Recognition of a helical surface on methyltransferase G by a nanobody

A tryptophan, flanked by leucines and charged side chains, marked the helical site studied here on ribosomal RNA small subunit methyltransferase G. The binder was a nanobody. None of its variants was made or assayed, and every structure and outcome is a computed prediction.

Target sequence: MGEFERLRFLLEQKGISLSPDKWARLEAYKSLLLLWGNRFALVSRRDLREGLEKHFADSLLISPYIAGQHVLDLGSGAGFPGIPLAIVLDDKRFTLIESRKKKCAFLREVRRELGLENIEVVNARWEDLEYEADIALARATGGVEKLLDELPHLLKKGGYLLLYSADKRLDLRPERIETIENPYRPAPFYLLFIRRD

Starting nanobody: QVQLQESGGGLVQAGGSLRLSCAASGTGYRMLPPGWYRQAPGKEREFVAAIFRSGFADYADSVKGRFTISRDNAKNTVYLQMNSLKPEDTAVYYCAVIMLNLVELRAGLYWGQGTQVTVSS

Predicted structure:
């Protein structure tokens, strides 16, 4: 049955059409989250009650904005947005950075079980790492200013932090702001483009 | 089509052991990380154990050190070895498996019909 049928329809309205093998992998990932998610705080009790489609939509709606070849998912957690994006953008390389050992074990199993050859899982704090990626993905939380200080160690010059935020955060001087309308949520949120000079 | 065959339950005295098994079948399907849940009368279904293909396993705190989950990947079978059983382990035990078929492009979470385990004092 089309558990993602509403999501598929909404994505197609936005010009995002996925092949059936990508849908099968997304469904398998959802099943892994349903079976494992509550054990590691990967999904909330509300998520189990309401469904996970809101998180998939959050992830997949930003796929048109992912430029370049190497993407970091900072504090990947359960794998949103990194896993859905890696399934869909199978020609790009994703590095999922997560500090919690058990969460990394889950992410590595997802990679293995779904044959996601374009994913690497790194059990570390992103503050301790060095990369020259094109894109870094993160959520706006406390301490975002420290993340901005670390961009020279994570991104190539001219690369971008794409930051999920409830607010436009003009204090961060984003080069670009996109409003993300997710019908599974009561309000839109913003994707902030912050360039590494 | 996916079919699950559960076995190994029954009545046992406290301190005893049981071994549950759950064999998943279906042409072209691969078993993703399976697990066991249980449900005592009047209570919500609760997690017992799950195991990755790599062998990494997780357990509910109430069963750690007493239960061991394992899998036979060639047979698409998951096992739950239950030692030092207590009356509070009395429940219906459900196998939960995720099956993926990349040829037919299908995936899903499947539940066994349940296996009664009764531990008498």
């Amino acid at each position: 049955m089309g558990e993602f049928e509403r999501l598929r329809f909404l994505l197609e309205q936005k010009g995002i059409s996925l092949s059936p093998d990508k849908w099968a992998r997304l469904e398998a990932y959802k099943s892994l989250l349903l079976l494992w998610g509550n054990r590691f705080a990967l999904v909330s009790r509300r998520d189990l009650r309401e469904g996970l489609e809101k998180h998939f939509a959050d992830s997949l709606l930003i796929s048109p904005y992912i430029a370049g070849q190497h993407v970091l998912d900072l504090g990947s957690g359960a794998g949103f947005p990194g896993i859905p994006l890696a399934i869909v953008l199978d020609d790009k390389r994703f590095t999922l950075i997560e500090s919690r050992k058990k969460k990394c074990a889950f992410l590595r199993e997802v990679r293995r079980e779904l044959g996601l050859e374009n994913i690497e899982v790194v059990n570390a704090r992103w503050e301790d790492l060095e990369y020259e990626a094109d894109i870094a993905l993160a959520r706006a939380t406390g301490g975002v200013e420290k993340l901005l200080d670390e961009l020279p160690h994570l991104l190539k010059k001219g690369g971008y932090l794409l930051l999920y935020s409830a607010d436009k955060r003009l204090d961060l001087r984003p080069e670009r702001i996109e409003t993300i309308e997710n019908p599974y949520r009561p309000a839109p949120f913003y994707l902030l483009f912050i360039r590494r000079d | 089509q996916v079919q699950l065959q559960e076995s190994g339950g029954g009545l046992v005295q406290a301190g005893g052991s049981l071994r549950l098994s759950c064999a998943a079948s279906g042409t072209g399907y691969r078993m993703l990380p399976p697990g066991w849940y249980r449900q005592a009368p009047g209570k919500e279904r609760e997690f017992v154990a799950a195991i990755f293909r790599s062998g990494f396993a997780d357990y509910a705190d109430s069963v750690k050190g007493r239960f061991t989950i394992s899998r036979d990947n060639a047979k698409n079978t998951v096992y739950l070895q239950m030692n030092s059983l207590k009356p509070e382990d009395t429940a219906v035990y459900y196998c939960a498996v995720i099956m993926l078929n990349l040829v037919e492009l299908r995936a899903g979470l499947y539940w066994g019909q349940g296996t009664q385990v009764t531990v008498s004092s």

Residues are numbered sequentially along each chain, not by an antibody scheme. The tryptophan was the target's W36. At the start, the nanobody's CDR1 and CDR2 loops lay against it, framework residues met the target's L35 and R39, and CDR3 ran from the target's L35 toward its P20. Each step made one or more swaps in the baseline, the best nanobody up to that point.

Step 1. The swap F52→Y added a hydroxyl to a CDR2 ring that rested on the target's W36, F106 and E109. The variant ranked far worse and was dropped. No reliable model of the complex emerged, so new contacts could not be read. The ring may have occupied a space too snug or too nonpolar for a hydroxyl.

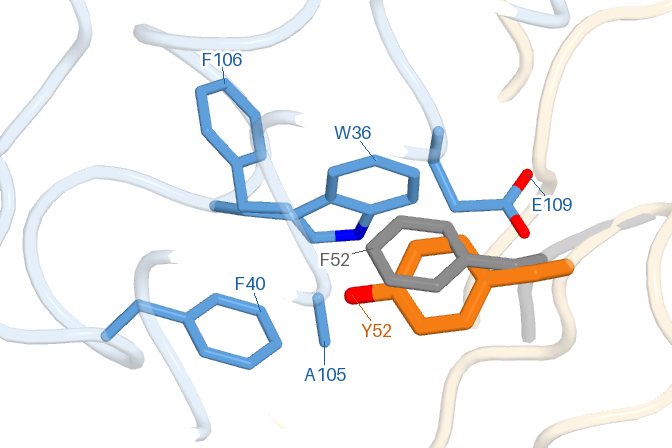
F52→Y near the target's W36, F106 and E109, with the old side chain in gray, the new one in orange and target residues in blue. In every panel, a dashed line is a polar contact in that particular model; a bond that most other predictions lack is treated as absent in the text.

Step 2. D58 in CDR2 formed salt bridges with the target's R39 and K102 and leaned on its F40. With D58→Q the ranking hardly moved, and the baseline stood. Glutamine gave up the salt bridges and lay against the target's W36 and F40. That packing may have offset the loss, or the ion pairs may have been worth little, as is common near solvent.

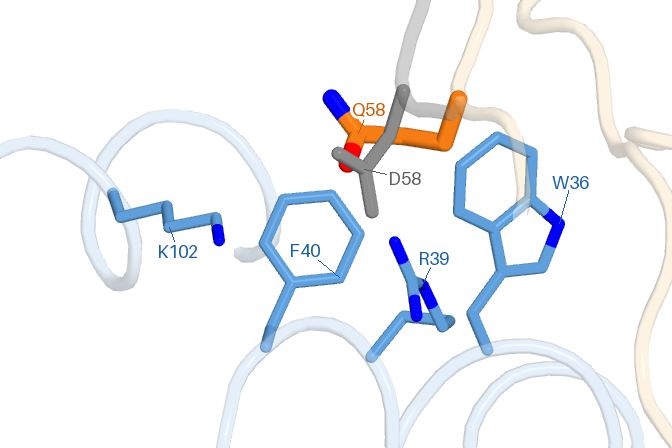
D58→Q with the target's W36, R39, F40 and K102.

Step 3. P33→A removed a CDR1 proline that touched the target's L32, W36 and E113. This design ranked better and became the baseline. Alanine kept only the contact with W36, while the binder's F52 gained one with the target's E113. A smaller residue, free of proline's backbone constraint, probably let the neighboring loops settle more closely.

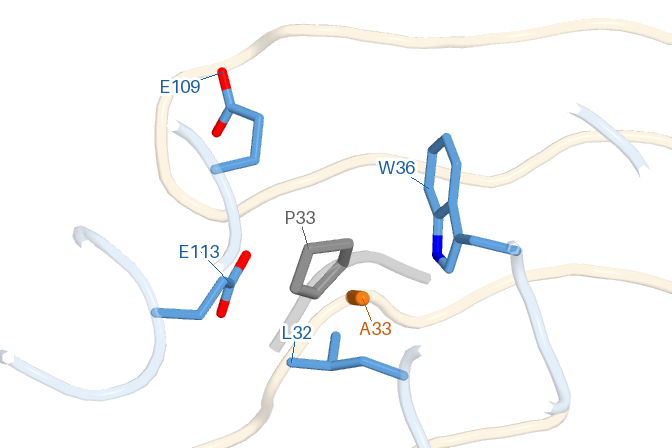
P33→A with the target's L32, W36 and E113.

Step 4. F56→R in CDR2 came together with R106→P in CDR3. F56 had covered the target's W36, F40 and E109, whereas R106 only grazed its A24. The pair ranked worse and was discarded. R56 touched E109 alone, and P106 brushed the target's M1 and E27. The binder's A33 gained a backbone hydrogen bond to the target's E113, but its L105 left the target's D21. Either the new charge or a stiffened CDR3 could have been responsible.

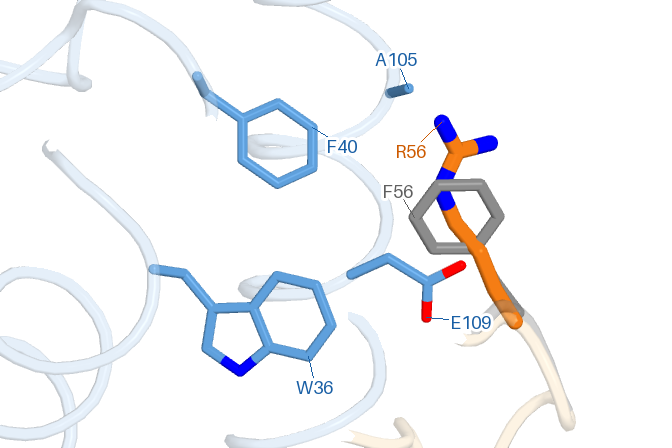
F56→R with the target's W36, F40 and E109.

Step 5. Two CDR2 swaps were combined, A50→Q and F56→L. A50 had sat against the target's W36, and F56 against its W36, F40 and E109. A worse ranking left the baseline in place. Q50 packed against W36 and hydrogen-bonded to it, but L56 found no lasting partner. The binder's F52 also lost the target's E113, and its A107 lost the target's A24. A long polar side chain may have crowded the tryptophan, though this step alone could not separate the swaps.

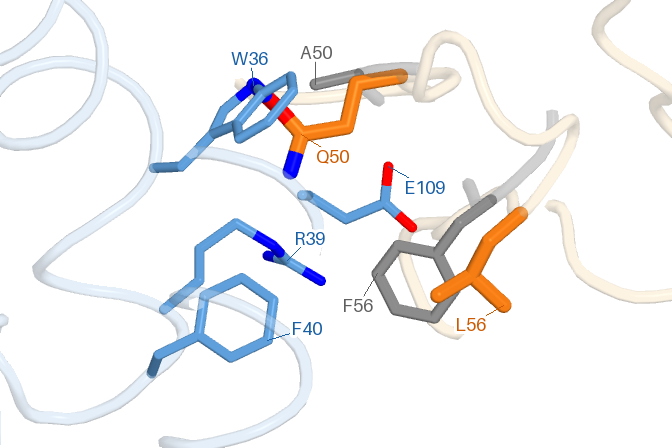
A50→Q and F56→L with the target's W36, R39, F40 and E109.

Step 6. L102→D put an acid in place of a CDR3 leucine that lay along the target's R25. The result ranked about level with the baseline and was not kept. Aspartate made no persistent contact, while the binder's F52 reached the target's F40 and its R53 hydrogen-bonded to the backbone of the target's R112. The leucine's contact seemed dispensable.

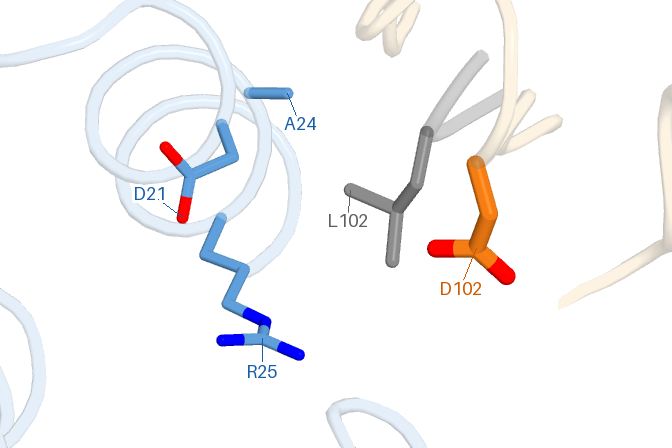
L102→D with the target's D21, A24 and R25.

Step 7. G108 in CDR3 only skimmed the target's S31. The swap G108→N ranked worse and was set aside. Asparagine did not engage the target steadily, and the binder's L100 and A107 both came away from the target's A24. Glycine permits backbone angles that other residues resist, so the swap may have reshaped the loop.

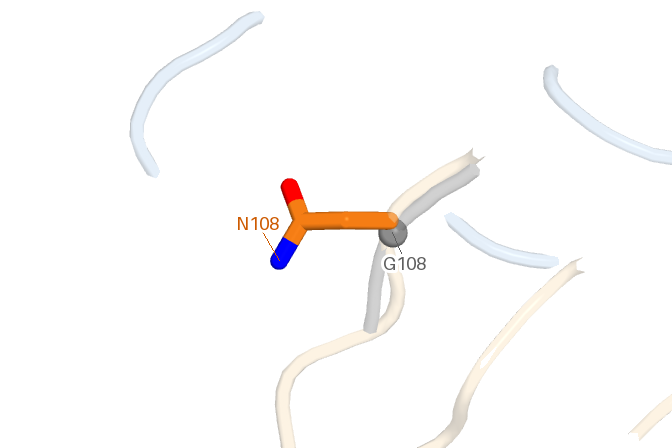
G108→N, with no target residue near enough to be drawn.

Step 8. A33→L in CDR1 was paired with D58→N in CDR2. Both old residues touched the target's W36, and D58 also formed a salt bridge with its R39. The design ranked far worse and went no further. It yielded no trustworthy binding geometry. Since position 58 had earlier lost its charge harmlessly, leucine's bulk beside W36 was the likelier cause, but neither swap was tried alone.

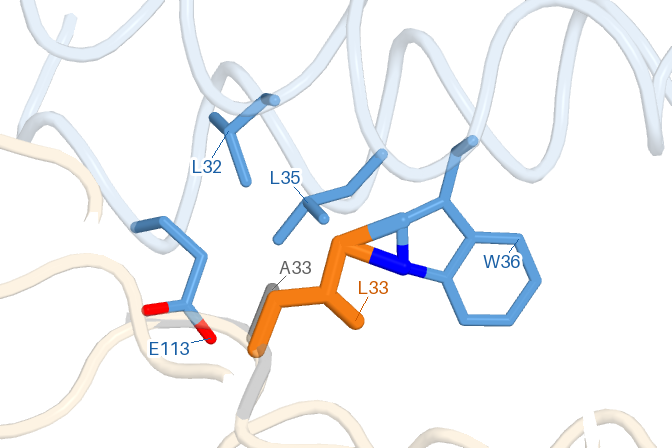
A33→L with the target's L32, L35, W36 and E113.

Step 9. L102→E replaced the CDR3 leucine beside the target's R25 with a longer acid than in step 6. The ranking was essentially unchanged, and leucine stayed. Glutamate did form a salt bridge with R25. With nonpolar packing, no contact and an ion pair all faring alike, this position appeared to contribute little to predicted binding.

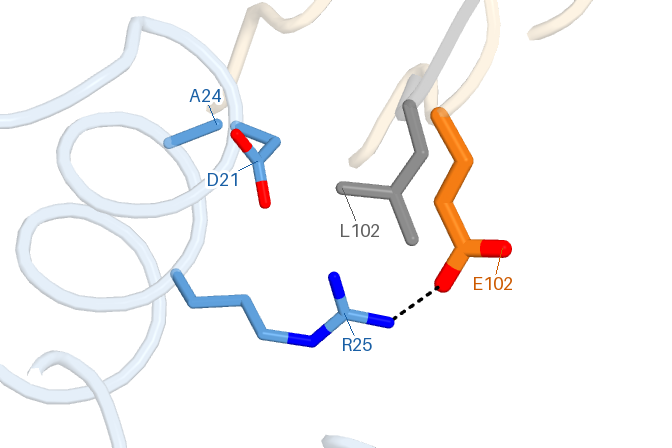
L102→E with the target's D21, A24 and R25.

Step 10. S54 in CDR2 hydrogen-bonded to the target's E109. After S54→N the nanobody ranked far worse, so serine was retained. Asparagine lost that bond and rested on the target's R112 instead. The short hydroxyl was probably well placed for the carboxylate, in a geometry that a larger amide could not copy.

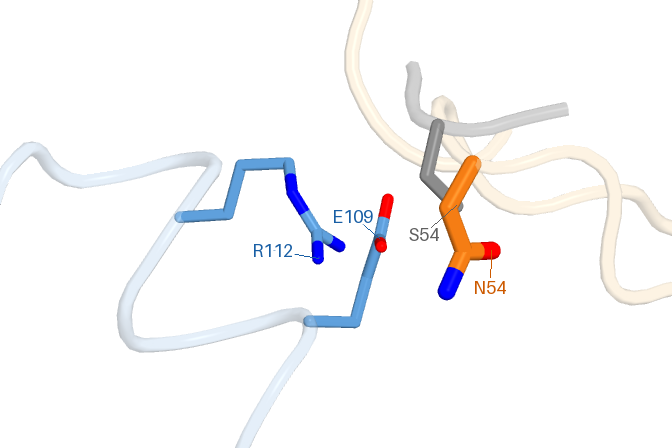
S54→N with the target's E109 and R112.

Step 11. F52→I put a branched aliphatic side chain in place of the CDR2 ring, which in this baseline touched the target's W36, E109 and E113. It ranked far worse and was rejected. The complex could not be modelled with confidence. Nonpolar character alone was apparently insufficient, and the ring's flat shape may have mattered.

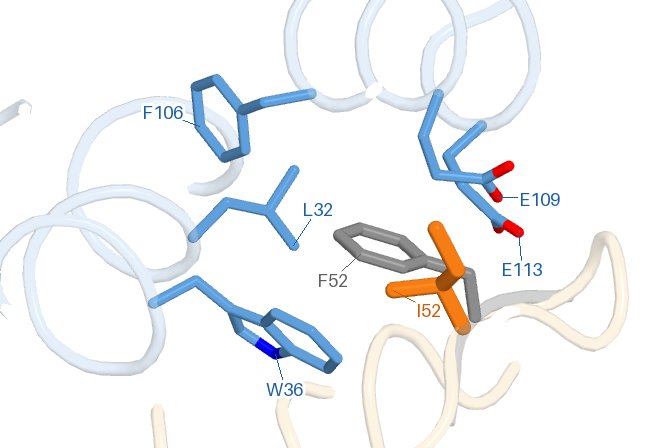
F52→I with the target's W36, F106, E109 and E113.

Step 12. F56→L was made by itself, shrinking the CDR2 side chain that lay on the target's W36, F40 and E109. The variant ranked about the same and was not adopted. Leucine kept only E109, so the aromatic contacts seemed optional. This pointed to A50→Q, alone or in combination, as the source of the decline in step 5.

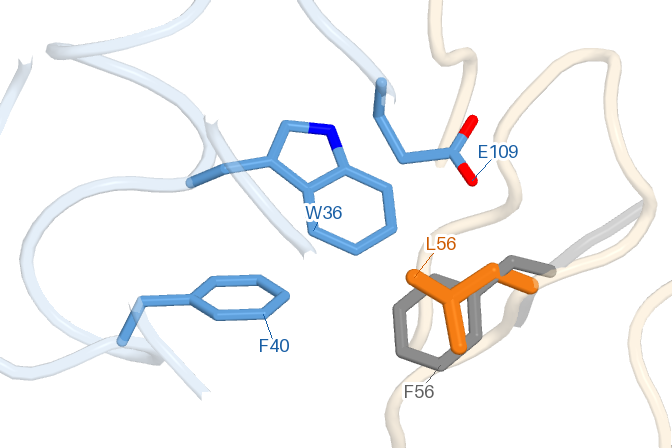
F56→L with the target's W36, F40 and E109.

Step 13. A107→L enlarged a CDR3 residue that nestled against the target's A24, E27 and A28. Leucine ranked worse, and alanine remained. L107 kept E27 and A28 but lost A24. The binder's L100 also left A24 and its Y37 stopped packing on the target's L35, although its F52 gained the target's F40. The added bulk plausibly lifted CDR3 off the helix.

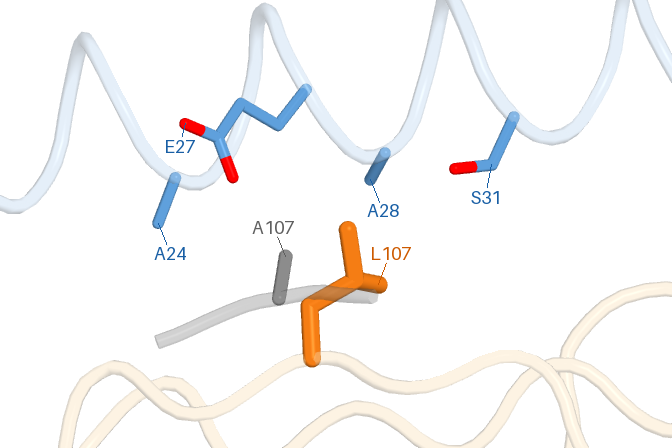
A107→L with the target's A24, E27, A28 and S31.

Step 14. F52→K placed a positive charge where the CDR2 ring met the target's W36, E109 and E113. The outcome was a far worse ranking, and the baseline held. Lysine formed a salt bridge with E109 but lost the other partners. The binder's A50 also came off W36, and its S54 lost the hydrogen bond to E109. The ion pair apparently could not replace the ring's packing and may have displaced the serine.

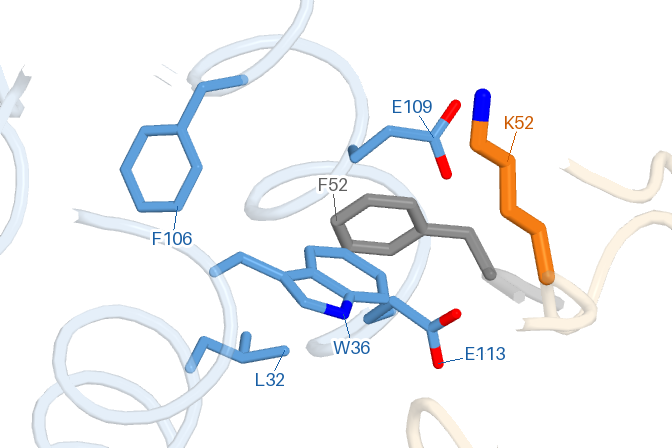
F52→K with the target's W36, F106, E109 and E113.

Step 15. F52→L exchanged the same ring, with its contacts to the target's W36, E109 and E113, for leucine. This variant ranked far worse and was abandoned. Leucine still reached W36 and E109 and lost only E113, a modest change for so large a fall. Together with the other swaps here, it suggested a need for phenylalanine's particular size and shape.

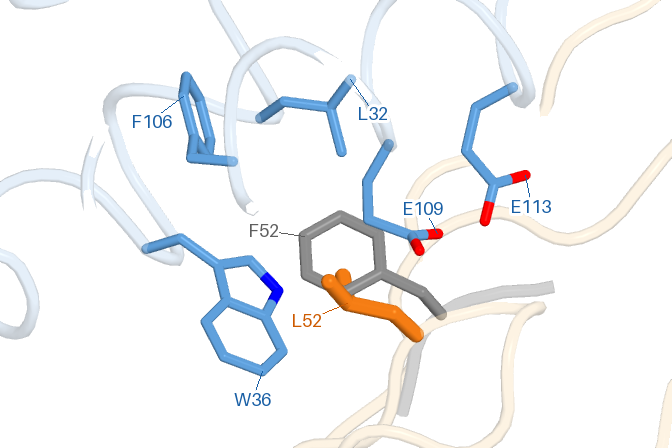
F52→L with the target's W36, F106, E109 and E113.

Step 16. I98 in CDR3 pressed on the target's S31, L32 and L35. Trimming it by one carbon, I98→V, gave a design that ranked better and took over as the baseline. Valine traded L35 for the target's A28. The binder's F52 gained the target's F40, while its A107 lost the target's A24. The shorter side chain may have seated the nanobody more comfortably against the helix.

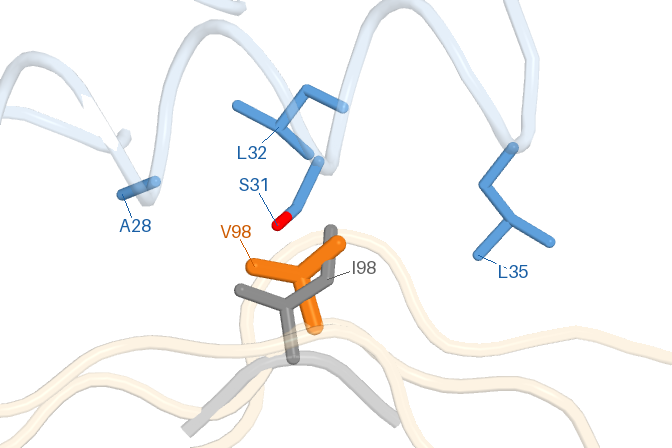
I98→V with the target's A28, S31, L32 and L35.

Step 17. A50→P in CDR2 accompanied L105→K in CDR3. A50 had touched the target's W36, and L105 its P20 and D21. Together they ranked better, and both were carried forward. Proline kept W36 and added the target's F40, while lysine kept the leucine's partners without forming a salt bridge. A compact nonpolar ring could suit the aromatic pair, and a positive charge could suit the vicinity of D21, but neither swap could be credited separately.

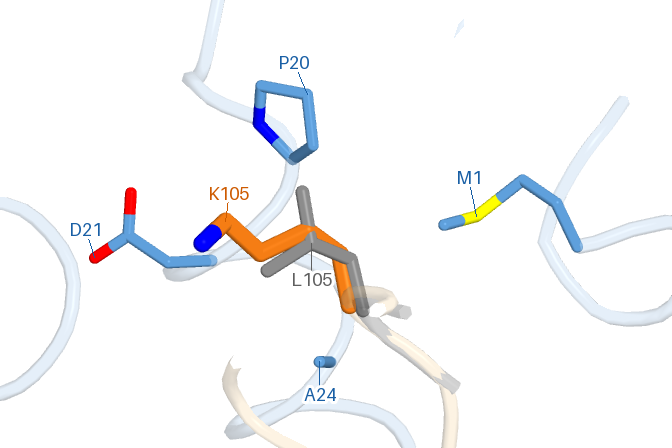
L105→K with the target's M1, P20, D21 and A24.

Step 18. P34→S replaced a CDR1 proline in marginal contact with the target's W36. The variant ranked on a par with the baseline, which was kept. Serine just grazed the target's L35. Among other shifts, the binder's Y37 gained a hydrogen bond to the backbone of the target's L34 and its F52 packed on W36, while its A33 and Y37 lost contacts with W36. The gains and losses seemed to cancel.

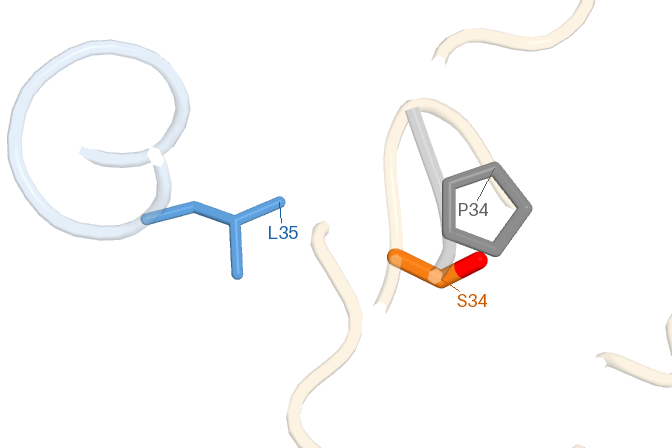
P34→S with the target's L35.

The best design overall came from step 17 and carried P33→A, A50→P, I98→V and L105→K. It ranked far better than the starting nanobody, and its interface was predicted with confidence.

Final nanobody: QVQLQESGGGLVQAGGSLRLSCAASGTGYRMLAPGWYRQAPGKEREFVAPIFRSGFADYADSVKGRFTISRDNAKNTVYLQMNSLKPEDTAVYYCAVVMLNLVEKRAGLYWGQGTQVTVSS

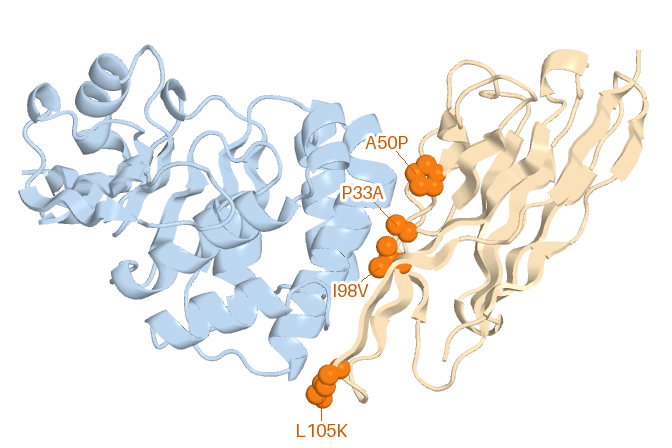
The whole final complex, with the target in pale blue, the binder in pale orange and side chains that differ from the start as orange spheres.

The predictions favored a binder that fitted closely around the target's L32, L35, W36 and F40 and met its E109 and E113 on the adjoining helix. CDR2 held the most sensitive positions, with phenylalanine preferred at 52 and serine at 54 to hydrogen-bond with the target's E109. Compact residues did best along the helix bearing W36: alanine at binder positions 33 and 107, valine at 98 and glycine at 108. Proline at 50 and lysine at 105 were favored as a pair. The binder's Y37 and F47 also lay on that helix but were never varied.

Binder positions 34, 56, 58 and 102 tolerated the single swaps tried. The predictions argued against replacing F52 or S54, against enlarging 107 or 108 and, less certainly, against bulk at 33 or a long polar side chain at 50. New salt bridges brought no predicted gain by themselves, and the modelled interface seemed to reward shape more than added charge pairs.